The binder covers a mostly helical surface of a bacterial protein phosphatase, where nonpolar and aromatic side chains lie among aspartates and an arginine. It is a nanobody, numbered sequentially along its chain, as is the target. All structures and outcomes here come from computer predictions assessed at the interface, not from measurements.

Target sequence: MQPLFWLEEGELAGSRGPVGQNWDFDELQRSGIGAVLSLADNVAAYWPQSQFEFACIPLPSGEAPLDADLRRCVEQLPKALDFIQRQRAAGLGVLVHCESGQNRTCLLLAYYLMEHGVAPLHAVARIRAVADAAFDSHGWDQFVFDVLYALQE

Starting nanobody: EVQLVESGGGLVQAGDSLRLSCTASGRSLVFFTTAWFRQAPGKEREFVSVIIRLFDKTDYADSVRGRFSISADSAKNTVYLQMNSLKPEDTAVYYCAVKRILGKRLKVRPSEMEHWGQGTQVTVSS

Computed backbone of the complex, before any changes:
Amino acid sequence: MQPLFWLEEGELAGSRGPVGQNWDFDELQRSGIGAVLSLADNVAAYWPQSQFEFACIPLPSGEAPLDADLRRCVEQLPKALDFIQRQRAAGLGVLVHCESGQNRTCLLLAYYLMEHGVAPLHAVARIRAVADAAFDSHGWDQFVFDVLYALQE
Amino acid sequence: EVQLVESGGGLVQAGDSLRLSCTASGRSLVFFTTAWFRQAPGKEREFVSVIIRLFDKTDYADSVRGRFSISADSAKNTVYLQMNSLKPEDTAVYYCAVKRILGKRLKVRPSEMEHWGQGTQVTVSS
Repeated sequence: MQPLFWLEEGELAGSRGPVGQNWDFDELQRSGIGAVLSLADNVAAYWPQSQFEFACIPLPSGEAPLDADLRRCVEQLPKALDFIQRQRAAGLGVLVHCESGQNRTCLLLAYYLMEHGVAPLHAVARIRAVADAAFDSHGWDQFVFDVLYALQE
Repeated sequence: EVQLVESGGGLVQAGDSLRLSCTASGRSLVFFTTAWFRQAPGKEREFVSVIIRLFDKTDYADSVRGRFSISADSAKNTVYLQMNSLKPEDTAVYYCAVKRILGKRLKVRPSEMEHWGQGTQVTVSS
């Protein structure tokens, strides 16, 4: 059983990190995933790069986000979105993961929704509907909006 | 919750300089669009200057451009307004205020500001 949730079935999914998980990569590929985006460091060796397009764009982890975390997210999230958009344009489903799948992964997926016309409040609500622990770490309920509004055009 | 305290006001002569400070506690000013407004007696609060520290963006009202400069010291969680070549028309209570960052947008109105300091009086005699 795949430990992922779909934002868009067959096209865009989120998950926790691969450490301690038992992935069936062929089943994952059959579900539509052809690209993997890691928001955590030091996990590239888990993903068979002959089967998946892969990128690592680390985002800040931990609770009680800091000033530097805001700057880092504002800098890196557009690059992460660009990877998703390129792979989707190439016809590949994308799996996004971090460590827990609750904060960084959900932040990027909320940003994806915002960049597709969903207001930040609704984007966060939609992510919580598919990942009920989204943004539950201390300080993240405020931080997600600080990031999304800072990135608004 | 963010709290703002202005300081540095006083009575000065036309042509003098003065530096105002706005020190925040509770939250870092990096999370905010920070602005100075001023209010002369019988008038509405008017925009003076704005900074978004996250993007290093600043702007000024036309009446002060070239004479005032806004800056920040992140280590002290403080925004400064350096006021040079002061004129009697600059006499007002000066207020520091913050709002949530909305991209790189620098235009702000008093009604949009979420937290205000108590103000500091600047009086410029002729």

Initially, CDR1 meets the target's Asp67, Leu70, Phe143 and Asp146, CDR2 meets Leu70, Arg71 and Val74, and CDR3 meets Tyr149 and Ala150. Each candidate is compared with the parent, the best design up to that point.

## Candidate 1

F55W, in CDR2, gives a better predicted binder. Phe55 rests on the target's Val74, whereas Trp55 also reaches Ala150, and the binder's Leu54 gains contact with Val74. The larger ring probably covers this nonpolar patch more fully. This becomes the parent.

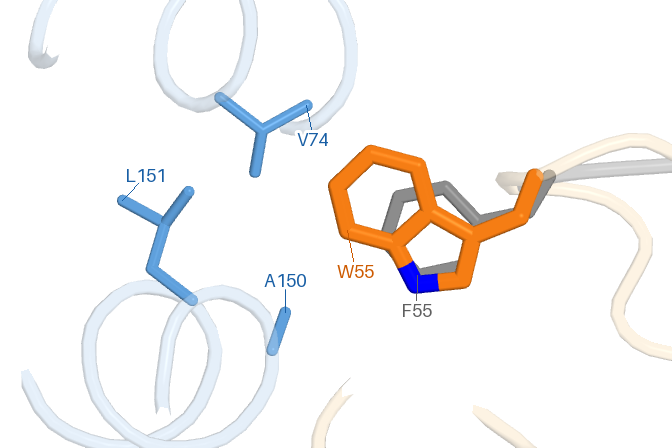
F55W near the target's Val74, Ala150 and Leu151, with the old side chain gray, the new one orange and target residues blue. The close-ups each come from a single predicted structure, whose polar contacts are dashed; the discussion ignores those that don't recur across predictions.

## Candidate 2

With F32Y in CDR1 and K99G and L102N in CDR3, the design ranks higher. Positions 32 and 99 have no lasting target contact before or after. Leu102 lies against the target's Tyr149, while Asn102 only grazes Tyr149 and Gln152. The binder's Phe31 gains contact with Leu66, which may help, but no single replacement can be credited. All three carry forward.

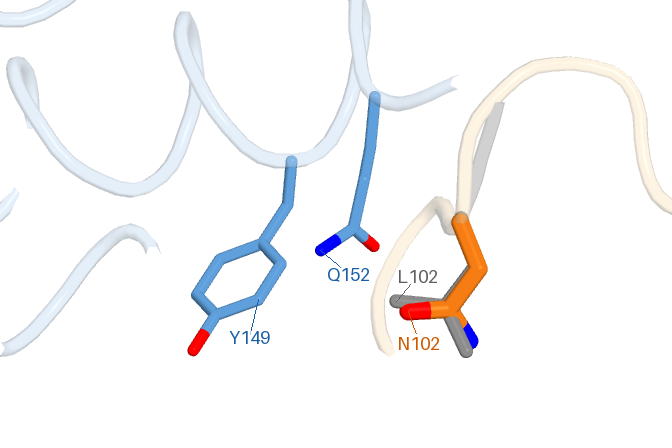
L102N beside the target's Tyr149 and Gln152.

## Candidate 3

R27W, R53F and R100Y, one in each CDR, make binding far less likely, by the model. In the parent, Arg27 forms a salt bridge with the target's Asp146, Arg53 sits near the like-charged Arg71, and Arg100 leans on Tyr149. The candidate cannot be placed reliably, so its contacts are unknown. The parent stays.

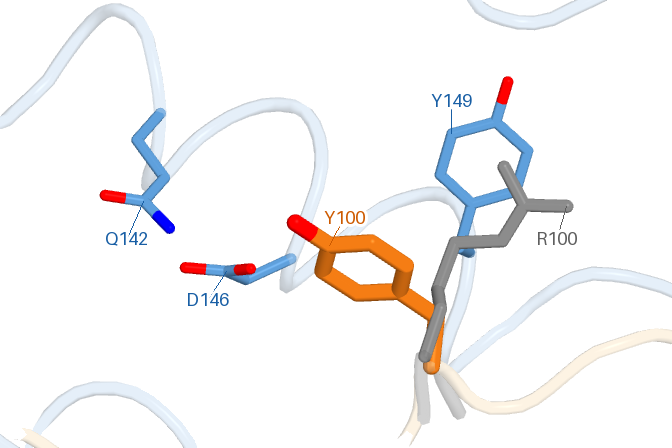
R100Y, overlaid on the parent's pose, with the target's Gln142, Asp146 and Tyr149.

## Candidate 4

R27Y alone yields a much poorer predicted binder and is dropped. The salt bridge to the target's Asp146 becomes a hydrogen bond from neutral tyrosine. The binder's Ser28 also loses its packing against Asp67, and Val30 leaves Arg71. The charge pair may help seat the whole of CDR1.

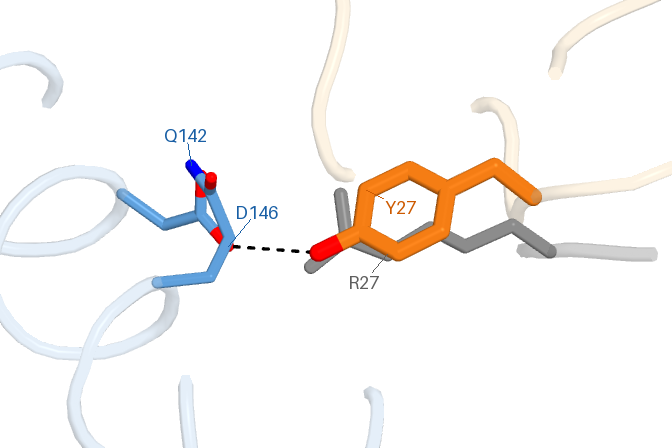
R27Y with the target's Gln142 and Asp146.

## Candidate 5

Combining R27N and V30L in CDR1 with R105H in CDR3 ranks far lower. The parent's Arg27 pairs with Asp146, Val30 touches Asp67 and Arg71, and Arg105 has no stable partner on the target. The new binding arrangement is uncertain. Losing the charge at position 27 is a plausible cause, though not isolated here. None is kept.

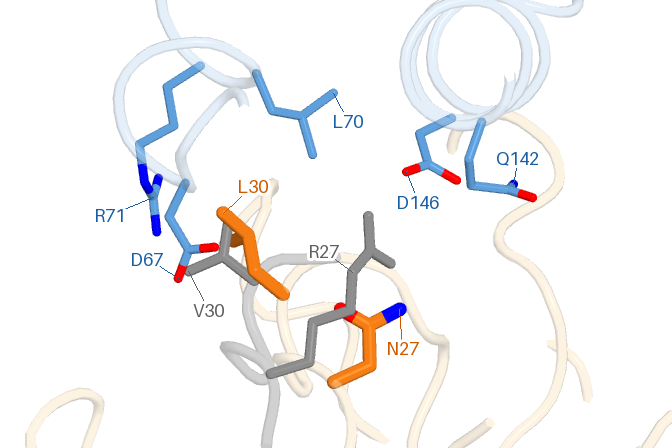
V30L and R27N with the target's Asp67, Leu70, Arg71, Gln142 and Asp146.

## Candidate 6

S28Y, L54F and I101F together are expected to make a much weaker binder. In the parent, Ser28 hydrogen-bonds to the target's Asp67, Leu54 nestles against Leu70, Arg71 and Val74, and Ile101 meets Ala150. Three bulky rings may crowd these sites, but the model finds no dependable placement to show it. The parent stands.

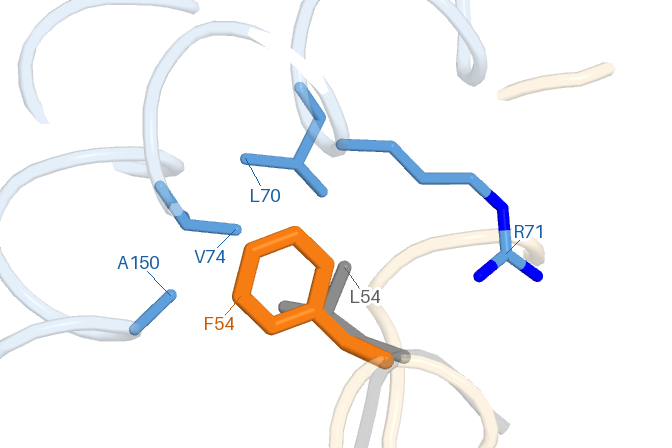
L54F, overlaid on the parent's pose, with the target's Leu70, Arg71, Val74 and Ala150.

## Candidate 7

R100E, in CDR3, ranks far below the parent and is discarded. Both arginine and glutamate lie against the target's Tyr149, so the contacts do not explain the drop. Possibly a negative charge is unwelcome near Asp146, or arginine's flat, positive tip suits the aromatic ring better.

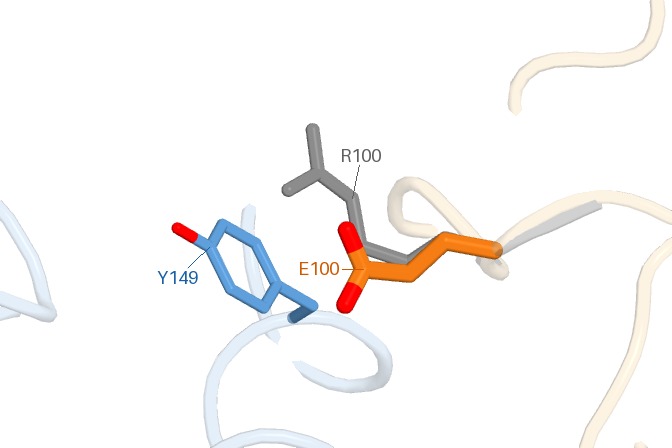
R100E beside the target's Tyr149.

## Candidate 8

F31Y, in CDR1, is a poorer predicted binder. Phe31 sits among the target's Leu66, Asp67, Leu70, Phe143 and Asp146. Tyr31 keeps most of this packing but meets Leu66 through a backbone hydrogen bond. The binder's Arg53 and Leu54 gain backbone hydrogen bonds to Arg71, while Val30 loses touch with it. The added bonds may not repay the cost of accommodating a hydroxyl here. Phe31 stays.

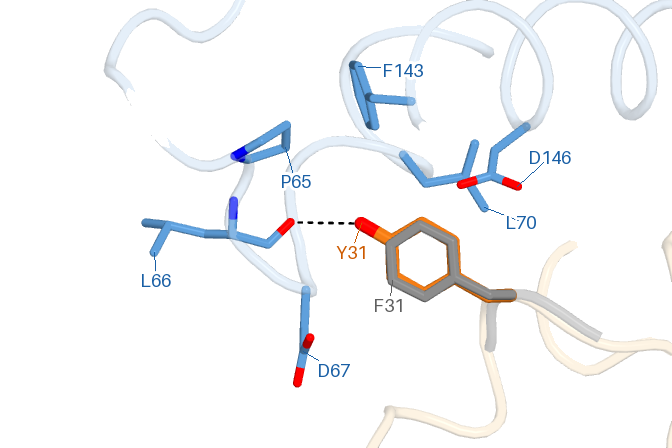
F31Y among the target's Leu66, Asp67, Leu70, Phe143 and Asp146.

## Candidate 9

With F31S, R53L and I101V, the model finds binding much less likely. Ser31 retains only Asp146 from the ring's contacts. Leu53 removes the like charge near the target's Arg71 without making steady contact, and Val101 loses Ala150. The binder's Ser28 and Val30 lose packing against Asp67 and Arg71 respectively, although Arg27 gains Gln142 and Trp55 hydrogen-bonds to the Ala150 backbone. The missing ring is a likely contributor. The set is dropped.

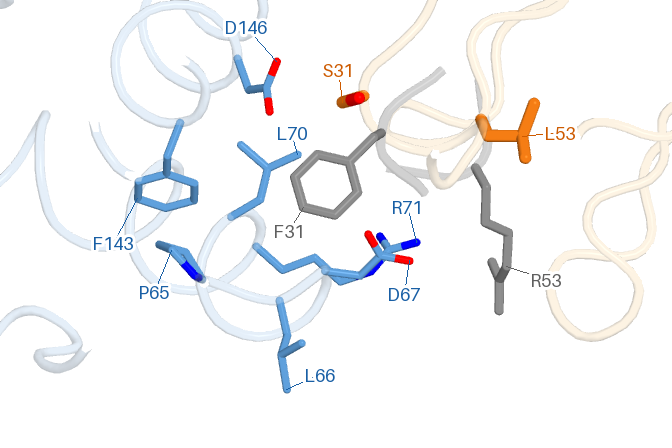
F31S and R53L with the target's Leu66, Asp67, Leu70, Arg71, Phe143 and Asp146.

## Candidate 10

R53L by itself is expected to be a stronger binder. Arg53 holds a positive charge near the target's Arg71, whereas neutral Leu53 merely brushes it. The gain probably reflects relief of repulsion more than new packing, and suggests that candidate 9 suffers from its other replacements. This becomes the parent.

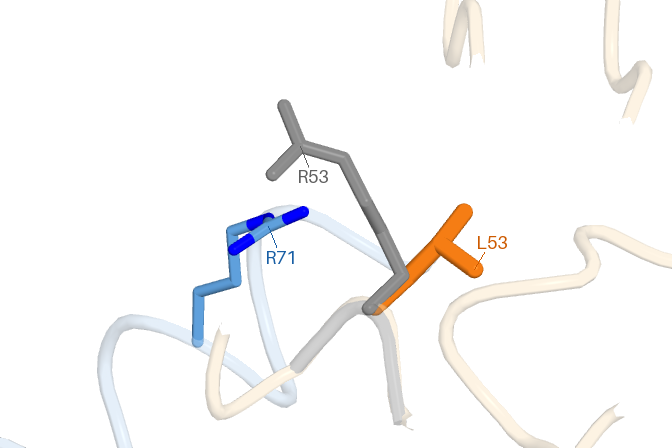
R53L beside the target's Arg71.

## Candidate 11

L29I, W55F and I101V produce a design that ranks lower. Position 29 has no consistent target contact either way. Phe55 still touches the target's Val74 and Ala150, and Val101 still touches Ala150, but the binder's Leu54 loses Val74. Smaller side chains may cover this patch less well, consistent with candidate 1, though the effects cannot be separated. The parent is retained.

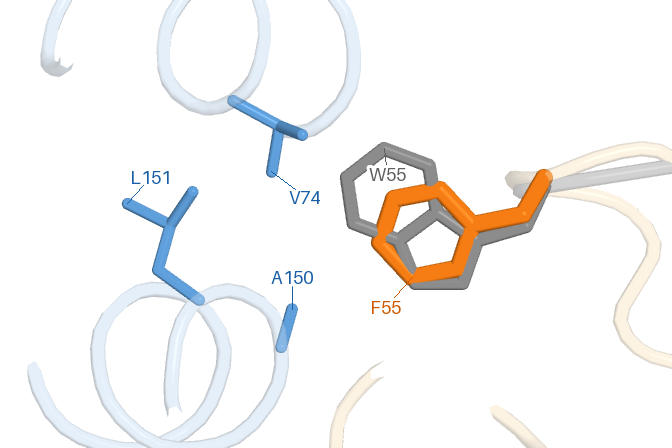
W55F with the target's Val74, Ala150 and Leu151.

## Candidate 12

S28D makes a far poorer predicted binder. Ser28 hydrogen-bonds to the target's Asp67. Asp28 remains against that residue but loses the bond and brings two negative charges together, which probably explains the drop. Serine stays.

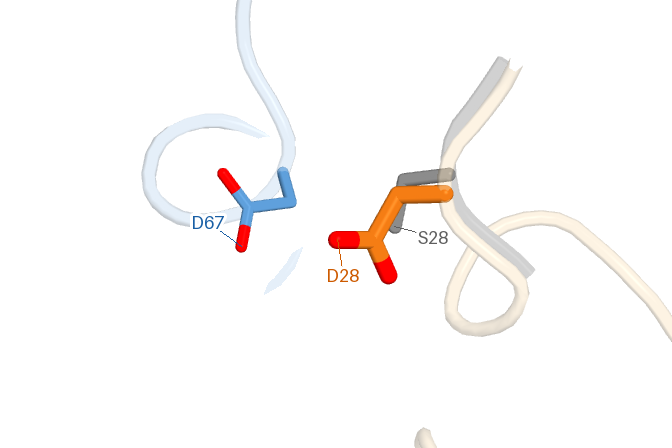
S28D beside the target's Asp67.

## Candidate 13

After L54M, the design is much less likely to bind, by the model. Methionine touches the target's Leu70, Arg71 and Val74 just as leucine does, but neighbouring Trp55 loses Ala150. That shift explains little of so large a drop; perhaps branched leucine fits more snugly than flexible methionine. Leu54 is kept.

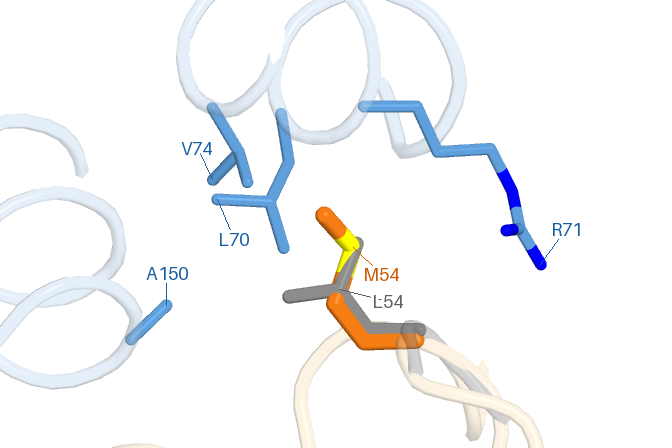
L54M with the target's Leu70, Arg71, Val74 and Ala150.

## Candidate 14

F31H ranks far lower and is set aside. His31 hydrogen-bonds to the target's Asp67 and Asp146 and still touches Leu70, but gives up phenylalanine's contacts with Leu66 and Phe143. The binder's Leu54 gains a backbone hydrogen bond to Arg71, while Val30 loses that residue. As with tyrosine, polar bonds appear a poor exchange for nonpolar fit.

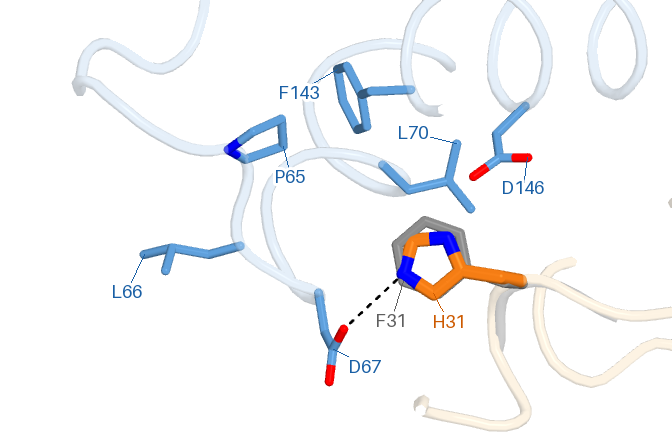
F31H among the target's Leu66, Asp67, Leu70, Phe143 and Asp146.

## Candidate 15

R27Y, now on the parent carrying Leu53, is expected to be a far weaker binder. As in candidate 4, a hydrogen bond replaces the salt bridge to the target's Asp146, and the binder's Ser28 and Val30 lose packing against Asp67 and Arg71 respectively. The charge seems to matter in both backgrounds, and Arg27 stays.

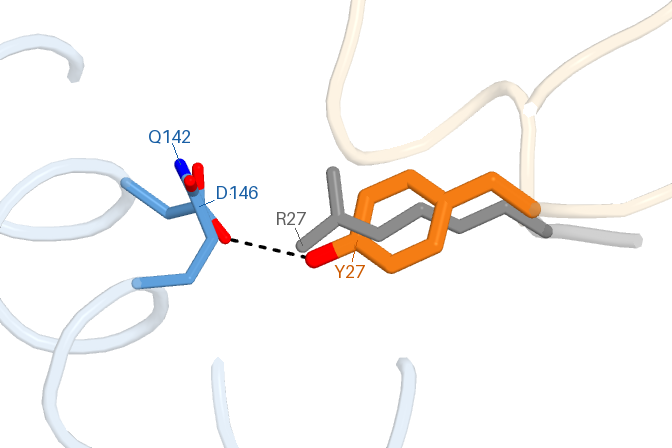
R27Y with the target's Gln142 and Asp146.

## What this target wants

The best design is candidate 10, carrying F32Y, R53L, F55W, K99G and L102N. It ranks far higher than the start, and its interface is predicted with confidence.

Final nanobody: EVQLVESGGGLVQAGDSLRLSCTASGRSLVFYTTAWFRQAPGKEREFVSVIILLWDKTDYADSVRGRFSISADSAKNTVYLQMNSLKPEDTAVYYCAVGRINGKRLKVRPSEMEHWGQGTQVTVSS

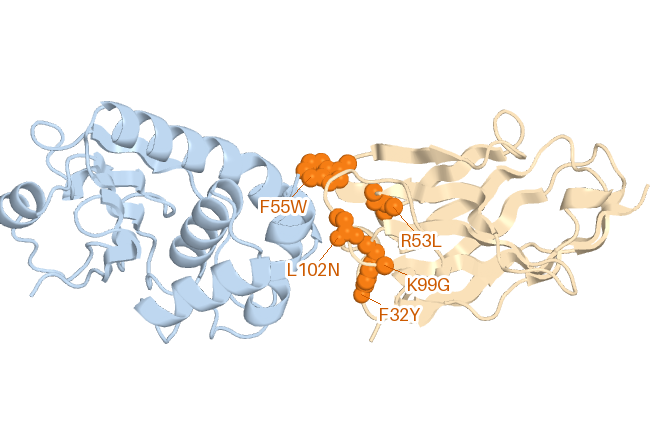
The final complex, with the target pale blue, the binder pale orange and side chains that differ from the start as orange spheres.

In CDR1, the predictions favor positive Arg27 opposite the target's Asp146, small neutral Ser28 bonding to Asp67, and nonpolar Phe31 against Leu66, Leu70 and Phe143. In CDR2, they favor branched Leu54 against Leu70, Arg71 and Val74, a broad tryptophan at position 55 spanning Val74 and Ala150, and an uncharged residue at position 53. In CDR3, they favor Arg100 over glutamate beside Tyr149. The binder's Val30 against Asp67 and Arg71, Ile101 against Ala150, and Gly103 bonding backbone to backbone with Tyr149 complete the modelled interface, though none is tested alone.

The predictions argue against placing like charges near the target's Asp67 or Arg71, adding several aromatic rings at once, and trading the salt bridge or the Phe31 packing for extra hydrogen bonds.